Shaping a minibinder against a Bacillales methionine aminopeptidase

The target is a methionine aminopeptidase from Bacillales, and the sequence used may represent just one domain of it.

Target sequence: MGLFNAVSNWRSDRYEKHLSKMKALDKCPDCKGRGYTAIYDYESAAVFDCESCDGSGLYSQWEENSAQQGGPYL

The binder is a helical miniprotein of 83 residues, and it starts as: SDPEKLARLLKEMLREIKKNPELAEEYAKVFEEFAKNFPDEPAKRMFKIFIRTIKKMPKMKDPKQARKLAVVIVDDMEEILDN

A model of the two together, with the target as the first chain:
């Protein structure tokens, strides 16, 4: 089970690096500052506004929305 | 051969396709040729999805949506190439 913990730590480290980079740029981590995201596969493609930052693309908005949802009490 | 140069080339090609959708087929052929040499089957499959999606862009009803999709695809390609 040490291998499982190592994989989990590696994924967490990558995510933390991504968050730090986005924070420095004031870009929403979920959409990388775009304000939108997309779903696409072999048969279809669609674009959606990013709900995590209310379409702003801003880290500050993403952080505010995340704190609202992920507070200590849920 | 250089992943960063490939990602920059894809960005340029997608930018040109946004301006002139007629180029989509020709640029897709270039990426199809590069994909033949990928050693990694999951990466090859992702490139095939990217290529097919690029070919759909000229047929999309809303050019603004096509531009947004192009930006998402480029960002996803860069992430794959960086890893």
């Amino acid at each position: 089970m040490g291998l499982f913990n190592a994989v989990s730590n590696w994924r967490s480290d990558r995510y933390e690096k991504h968050l730090s980079k986005m924070k420095a740029l004031d870009k929403c981590p979920d959409c990388k500052g775009r304000g939108y995201t997309a779903i696409y596969d072999y048969e279809s493609a669609a674009v959606f506004d990013c709900e995590s930052c209310d379409g702003s693309g801003l880290y500050s908005q993403w952080e505010e929305n995340s704190a609202q949802q992920g507070g200590p009490y849920l | 051969s250089d992943p960063e140069k490939l990602a920059r080339l894809l960005k340029e090609m997608l930018r040109e396709i946004k301006k002139n959708p007629e180029l989509a087929e020709e640029y897709a052929k270039v990426f199809e040729e590069f994909a033949k040499n990928f050693p990694d089957e999951p990466a090859k499959r992702m490139f095939k999805i990217f290529i097919r999606t690029i070919k759909k862009m000229p047929k999309m009803k809303d050019p603004k949506q096509a531009r947004k999709l192009a930006v998402v695809i480029v960002d996803d390609m860069e992430e794959i190439l960086d890893n």

The site is built mainly on strands, which carry target residues Y36, T37, A38, Y40, D41, A45 and V47. Loops add K32, R34 and Y42, and a helix supplies R14. The binder meets this mix of aromatic, small and charged side chains with its third and fourth helices.

Every structure and effect described here is a computed prediction, and none has been confirmed by experiment. Each round makes its swaps in the binder and is compared with the parent, the best design up to that point.

Round 1 makes R52H and M57V. R52, on helix 3, lies against target Y42 and hydrogen bonds to its backbone, while M57 has no lasting contact with the target. What follows when a histidine replaces the arginine?

Result: The pair is predicted to be beneficial, and both swaps enter the parent. H52 keeps the packing and the hydrogen bond, and V57 stays out of contact. A compact ring may suit the tyrosine better than a flexible chain, but the contacts do not show which swap helps.

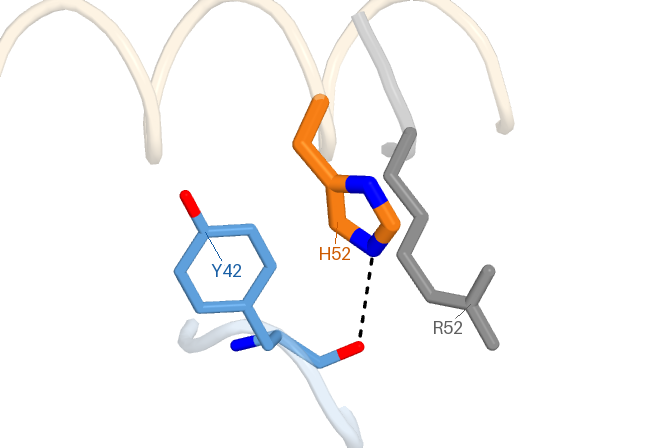
R52H beside target Y42, with the old side chain in gray, the new one in orange and target residues in blue. These views use one predicted model apiece and draw its polar contacts as dashes; only those that persist from model to model count as bonds in the text.

Round 2 makes K68H and D75R on helix 4. K68 rests on target Y36 and V47, and D75 forms a salt bridge with target R34. How does the interface respond to these changes of charge?

Result: The modelled interaction gets much weaker, and the binder can no longer be placed reliably. The parent stands. An arginine facing R34 would turn attraction into repulsion, a likely cause, though H68 may contribute.

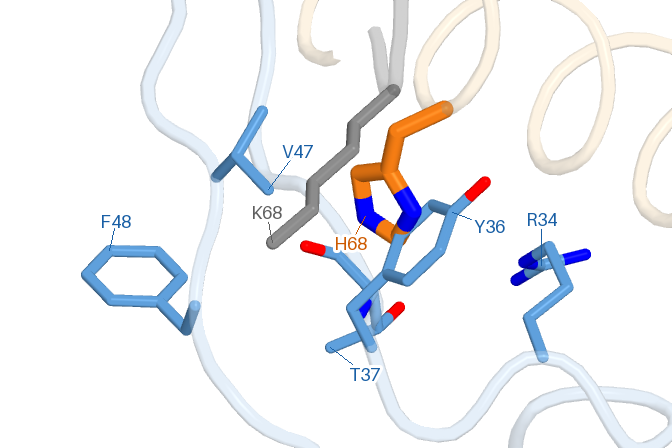
K68H, overlaid on the parent's pose, with target R34, Y36, T37, V47 and F48.

Round 3 makes K68P and I73V. K68 leans on target Y36 and V47, and I73 on target Y40. What do a proline and a smaller branched residue do in helix 4?

Result: The change is predicted to be neutral and is not kept. Both new residues retain their partners. Binder L69 picks up target Y40, while binder K56 loses its hydrogen bond to the Y42 backbone. The lysine's charge at 68 appears dispensable.

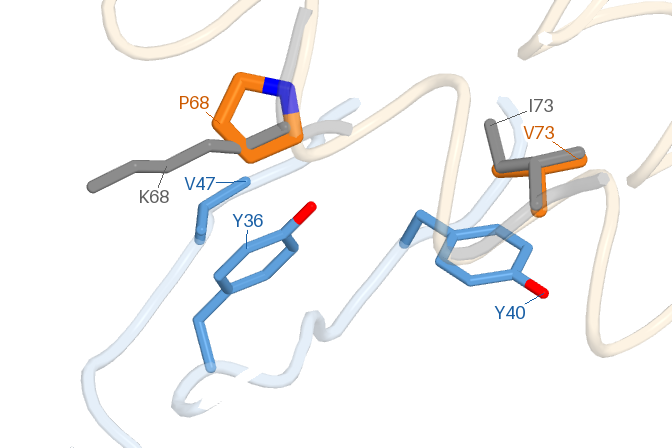
K68P and I73V with target Y36, Y40 and V47.

Round 4 makes K68A and E79L. K68 covers target Y36 and V47, and E79, further along helix 4, pairs with target K32. What happens when both charges give way to nonpolar groups?

Result: Predicted affinity is lower, so the parent stays. A68 still touches both partners, and L79 packs against K32 with no salt bridge. Binder D75 and D76 now reach K32, the latter by a salt bridge, and D82 gains a backbone hydrogen bond with target R14. These mixed changes do not clearly explain the loss.

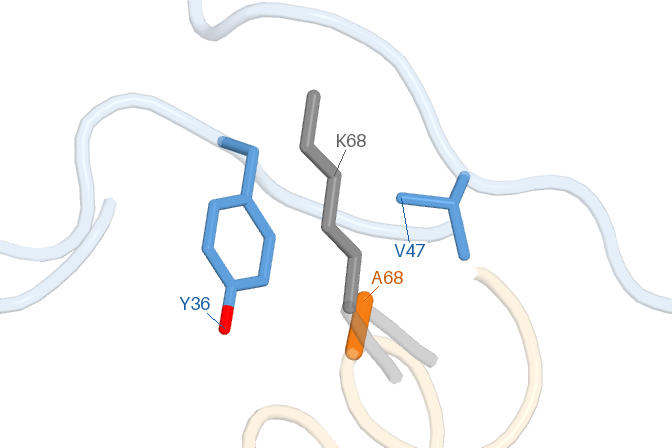
K68A with target Y36 and V47.

Round 5 makes T53M and V72E. T53, on helix 3, touches target Y40, while V72 sits among target R34, Y36, T37 and A38. How does an acid fare this close to the arginine?

Result: The pair is predicted to be strongly deleterious and is dropped. E72 gains a salt bridge with R34 and a hydrogen bond to the A38 backbone but leaves Y36, and M53 only grazes target Y40 and its neighbors. Binder L69 gains Y40, and K56 loses its bond to Y42. The new polar contacts may not repay the cost of partly burying a charge and losing snug packing.

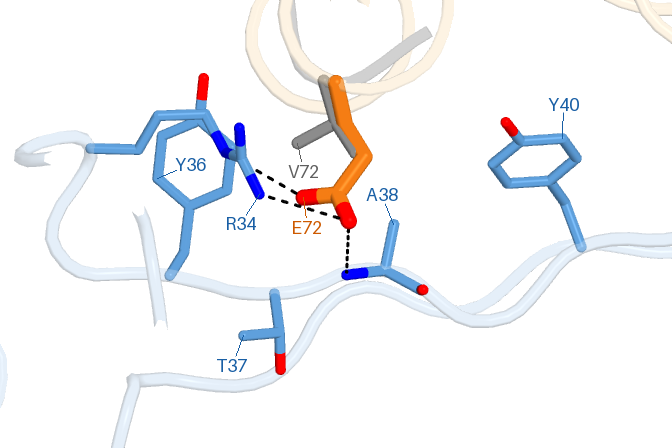
V72E with target R34, Y36, T37, A38 and Y40.

Round 6 makes K68Y and E79G. The lysine lies on target Y36 and V47, and the glutamate bridges to target K32. What comes of adding a ring at one position and removing the side chain at the other?

Result: Predicted affinity is about the same, and the parent is retained. Y68 keeps both partners, while G79 has no regular contact. Either the bridge to K32 matters little or the tyrosine offsets its loss.

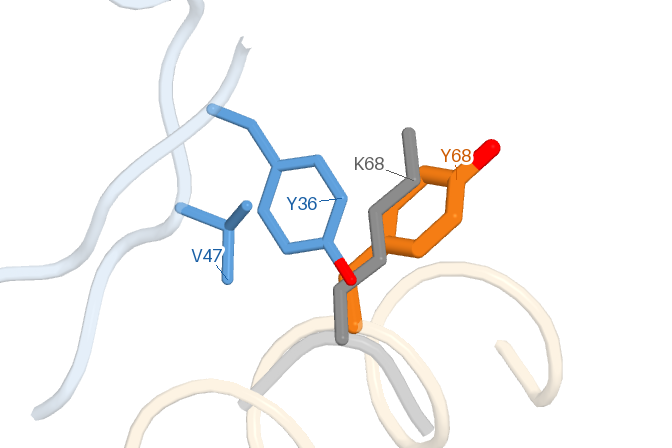
K68Y with target Y36 and V47.

Round 7 makes V71A and N83I. V71, on helix 4, brushes target R34 and Y36, and the terminal N83 only skims target R14. What is the effect of changing these light contacts?

Result: The modelled interaction hardly changes, and neither swap is kept. A71 settles against Y36, and I83 remains marginal at R14. Both positions seem to lie on a forgiving rim.

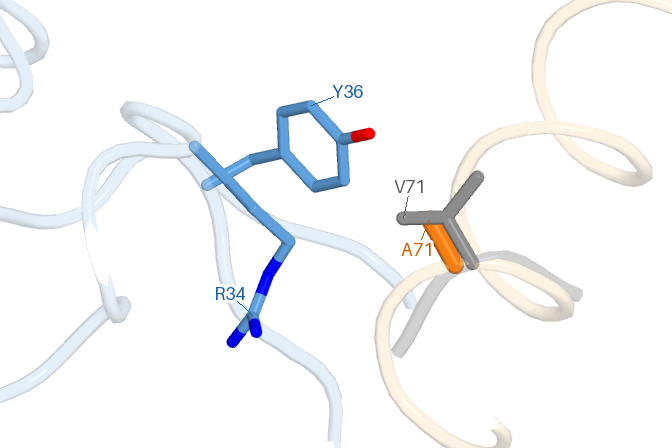
V71A with target R34 and Y36.

Round 8 makes K68L and V72S. K68 contacts target Y36 and V47, and V72 contacts target R34, Y36, T37 and A38. What if the first becomes nonpolar and the second polar?

Result: Predicted affinity is far lower, with no dependable binding geometry, and the parent remains. Serine probably leaves the valine's nonpolar space underfilled, although the leucine may share the blame.

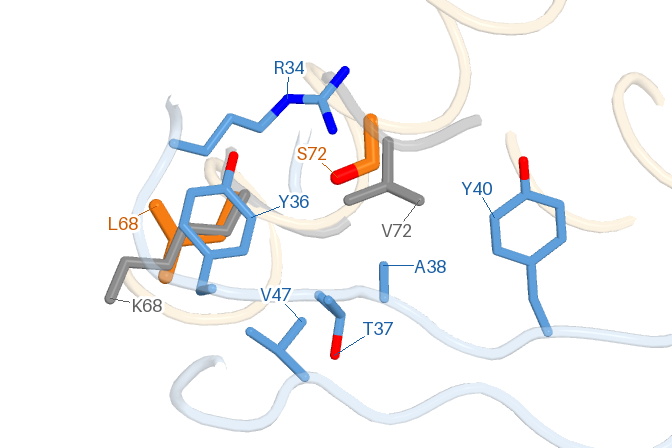
V72S and K68L with target R34, Y36, T37, A38, Y40 and V47.

Round 9 makes L10I, I73V and E79D. L10, on helix 1, makes no sustained target contact, I73 lies on target Y40, and E79 pairs with target K32. Where do these conservative swaps lead?

Result: The modelled interaction gets stronger, and all three pass into the parent. V73 keeps Y40, D79 keeps the salt bridge, and I10 stays off the target, while binder K56 loses its bond to the Y42 backbone. Shorter side chains may fit more closely, but the contacts single out no cause.

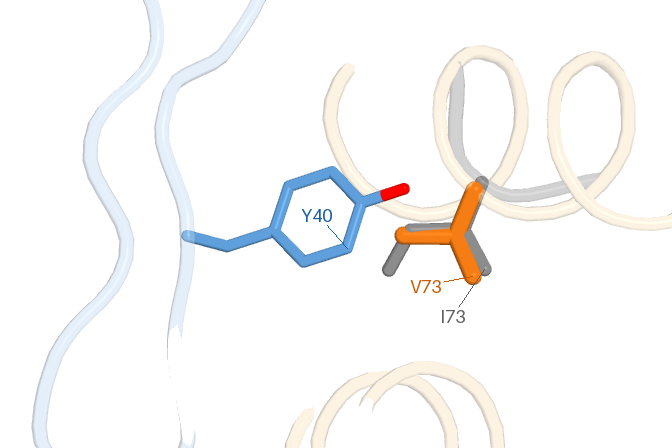
I73V with target Y40.

Round 10 makes Q65A, K68L and V73I, all on helix 4. Q65 grazes target V47, K68 rests on target Y36 and V47, and V73 meets target Y40. How does a more hydrophobic face perform?

Result: The set is predicted to be deleterious and is discarded. A65 still only grazes V47, and the other packing persists. L68 even adds a backbone hydrogen bond with Y36, and binder N83 bonds to target R14. The contacts leave the decline unexplained, though it is consistent with a preference for valine at 73.

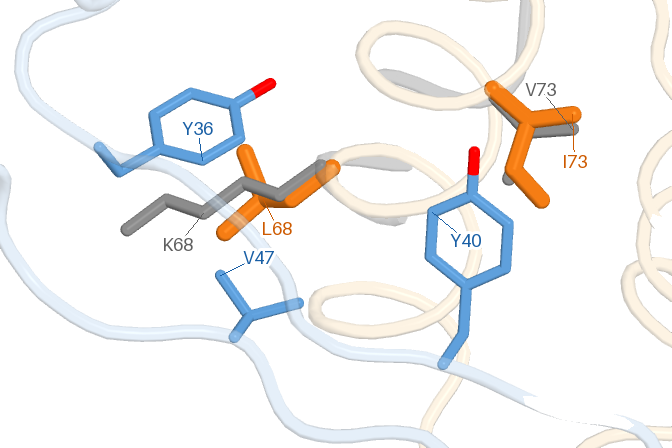
K68L and V73I with target Y36, Y40 and V47.

Round 11 makes D76G and D79E. D76, on helix 4, hydrogen bonds to target Y40, and D79 bridges to target K32. What follows from removing one acid and lengthening the other?

Result: The modelled interaction becomes much weaker, and the parent holds. E79 keeps the bridge, but G76 loses contact, and binder I49 and V73 both come off Y40. Since earlier parents carry E79, the glycine is the likelier cause. It removes a bond that may position Y40, and it could also loosen the helix.

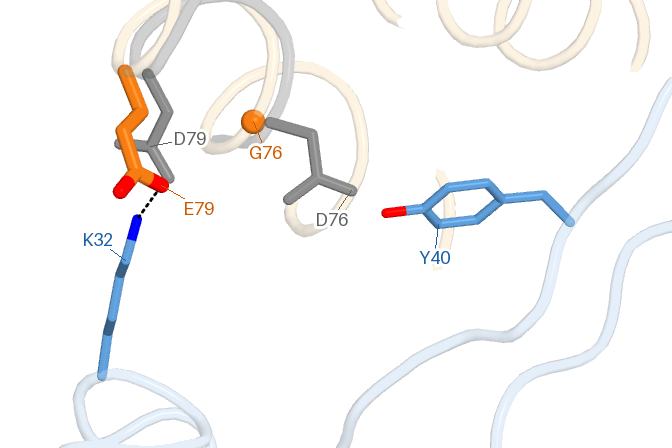
D79E and D76G with target K32 and Y40.

Round 12 makes F50H and L69F. F50, on helix 3, packs against target Y40, and L69, on helix 4, touches target A45. What does the site make of two different rings?

Result: Predicted affinity is much lower, and the swaps are left behind. H50 keeps its packing and adds a hydrogen bond to Y40, while F69 spreads over target A38, Y40, A45 and V47. Binder K56 gains bonds to the D41 and Y42 backbone, but I49 loses Y40 and D41, and H52 loses its bond to Y42. Extra bulk at 69 or polarity at 50 may unseat helix 3.

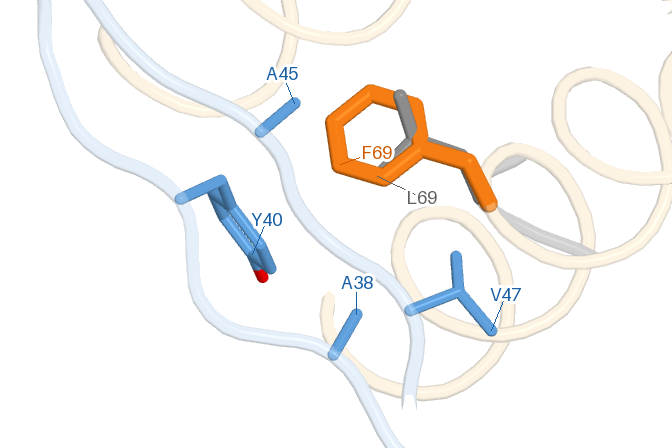
L69F with target A38, Y40, A45 and V47.

Round 13 makes K68M and V72L. K68 lies over target Y36 and V47, and V72 nestles among target R34, Y36, T37 and A38. How do methionine and leucine suit this patch?

Result: The pair is predicted to be highly deleterious, and no trustworthy pose emerges, so the parent is unchanged. Position 68 has accepted very different residues, which points toward L72. Being hydrophobic may not be enough there without valine's compact shape.

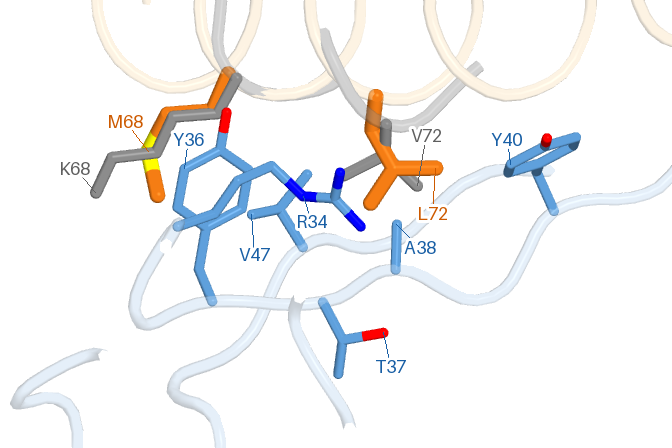
V72L and K68M with target R34, Y36, T37, A38, Y40 and V47.

Round 14 makes T53P and V72Y. T53 abuts target Y40, and V72 faces target R34, Y36, T37 and A38. What do a proline in helix 3 and a tyrosine in helix 4 bring?

Result: Predicted affinity falls sharply, and neither is kept. P53 still meets Y40, and Y72 adds Y40 to the valine's partners. Binder K56 and K68 gain backbone hydrogen bonds with target E43 and Y36 respectively, but I49 loses Y40 and D41, and V71 loses R34. The large ring may wedge the surfaces apart, and proline may distort its helix.

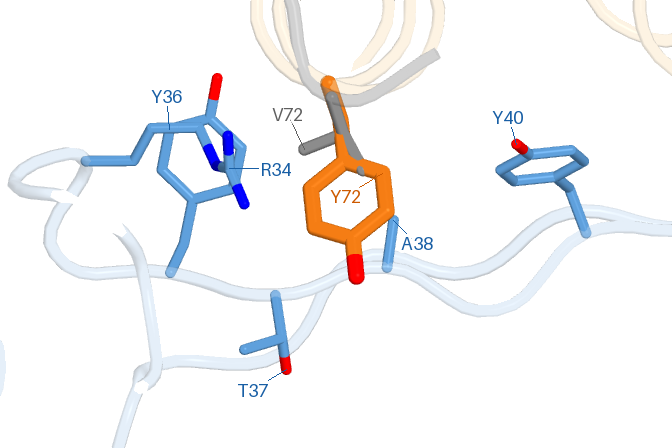
V72Y with target R34, Y36, T37, A38 and Y40.

Round 15 makes V72D and D75Q. V72 packs on target R34, Y36, T37 and A38, and D75 pairs with R34. What happens when the negative charge moves one helical turn?

Result: The modelled interaction is far weaker, and the binder's position becomes uncertain. The parent continues. Aspartate would put a charge in a closely packed spot, and glutamine cannot form the salt bridge, so either could be responsible.

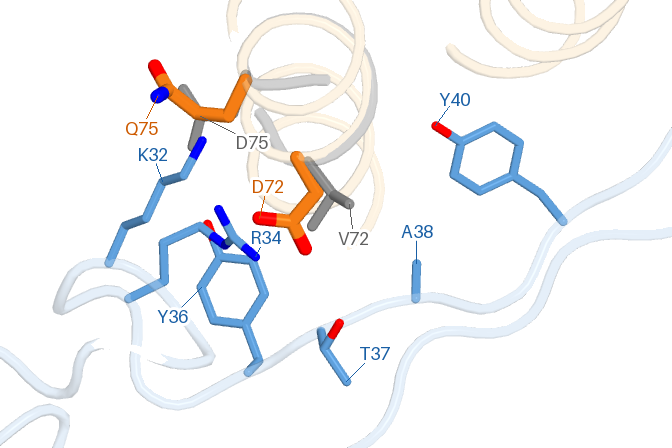
V72D and D75Q, overlaid on the parent's pose, with target K32, R34, Y36, T37, A38 and Y40.

Round 16 makes I49M and T53V on helix 3. I49 packs on target Y40 and D41, and T53 on Y40. What comes of a more flexible chain at 49 and a methyl in place of the hydroxyl at 53?

Result: Predicted affinity is higher, and this design becomes the parent. M49 keeps its partners and extends to target Y42, with packing and a backbone hydrogen bond. V53 stays on Y40, and binder L69 joins it. Methionine's reach and valine's nonpolar surface may together enclose the tyrosine better.

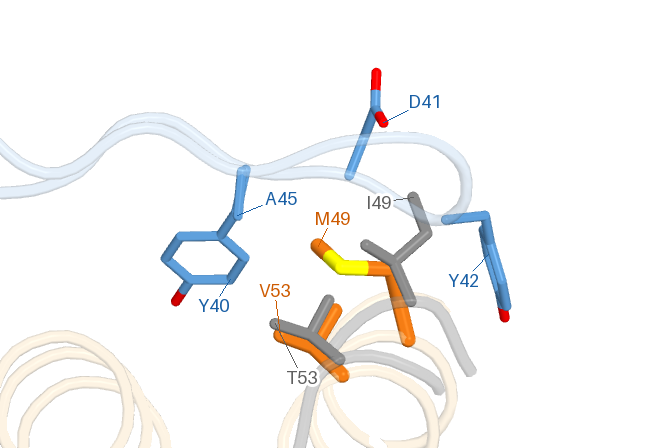
I49M and T53V with target Y40, D41, Y42 and A45.

Round 17 makes F50M, V53T and L69Y. All three old residues touch target Y40, and L69 also meets target A45. How does this rearrangement around the tyrosine fare?

Result: It is predicted to be strongly deleterious, and the parent stays. M50 and T53 keep Y40, but Y69 leaves it, lying on A38, A45 and V47. Binder K56 gains contacts with D41 and Y42, while M49 loses D41 and its bond to Y42, and V71 loses R34. As in round 12, a ring at 69 or the loss of F50 may shift helix 3, and giving up V53 probably adds to the cost.

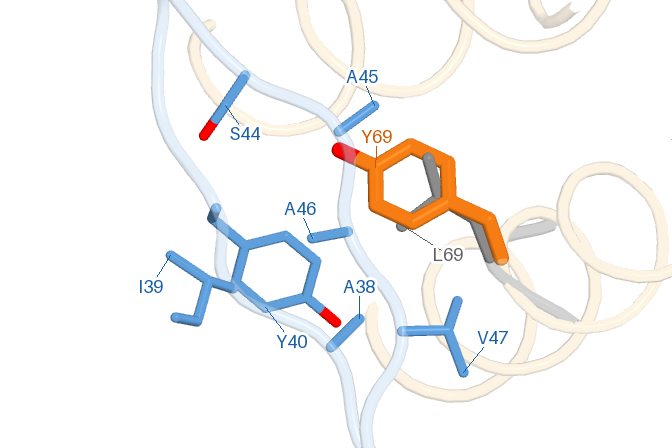
L69Y with target A38, I39, Y40, S44, A45, A46 and V47.

The best design overall comes from round 16 and carries L10I, I49M, R52H, T53V, M57V, I73V and E79D. Its predicted affinity is far higher than that of the starting design, and its interface is modelled with confidence.

Final sequence: SDPEKLARLIKEMLREIKKNPELAEEYAKVFEEFAKNFPDEPAKRMFKMFIHVIKKVPKMKDPKQARKLAVVVVDDMEDILDN

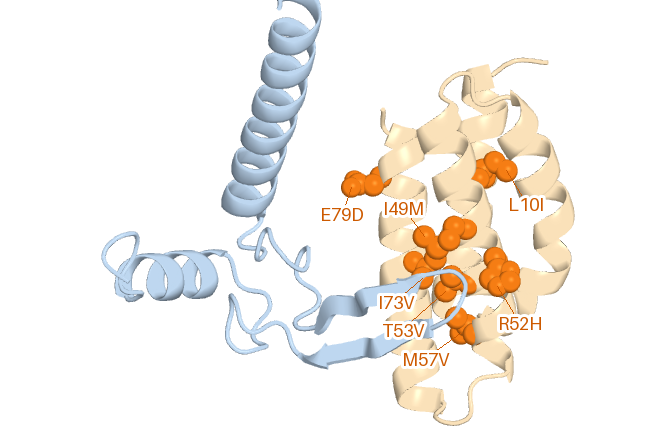
The final complex, with the target in pale blue, the binder in pale orange and the side chains that differ from the start as orange spheres.

What, then, does this target want from a binder? The predictions favor a nonpolar cradle for target Y40, made of binder M49, F50, V53, L69 and V73, with D76 supplying a hydrogen bond. Beside it, M49 and H52 hold target Y42 and its backbone. They also favor a compact valine at 72 against target R34, Y36, T37 and A38, and an acid at 75 facing R34. An aspartate at 79 suits target K32, though that bridge looks less essential. Positions 71 and 83 appear tolerant, and 68 can cover target Y36 and V47 with several kinds of side chain.

Because the swaps come in groups, the warnings are inferences too. The predictions disfavor making 72 larger, polar or charged, removing the acids at 75 or 76, placing methionine or proline at 53, and combining a ring at 69 with the loss of F50. New salt bridges and hydrogen bonds do not rescue the modelled interaction when the packing around Y40 and the neighboring strand residues is disturbed.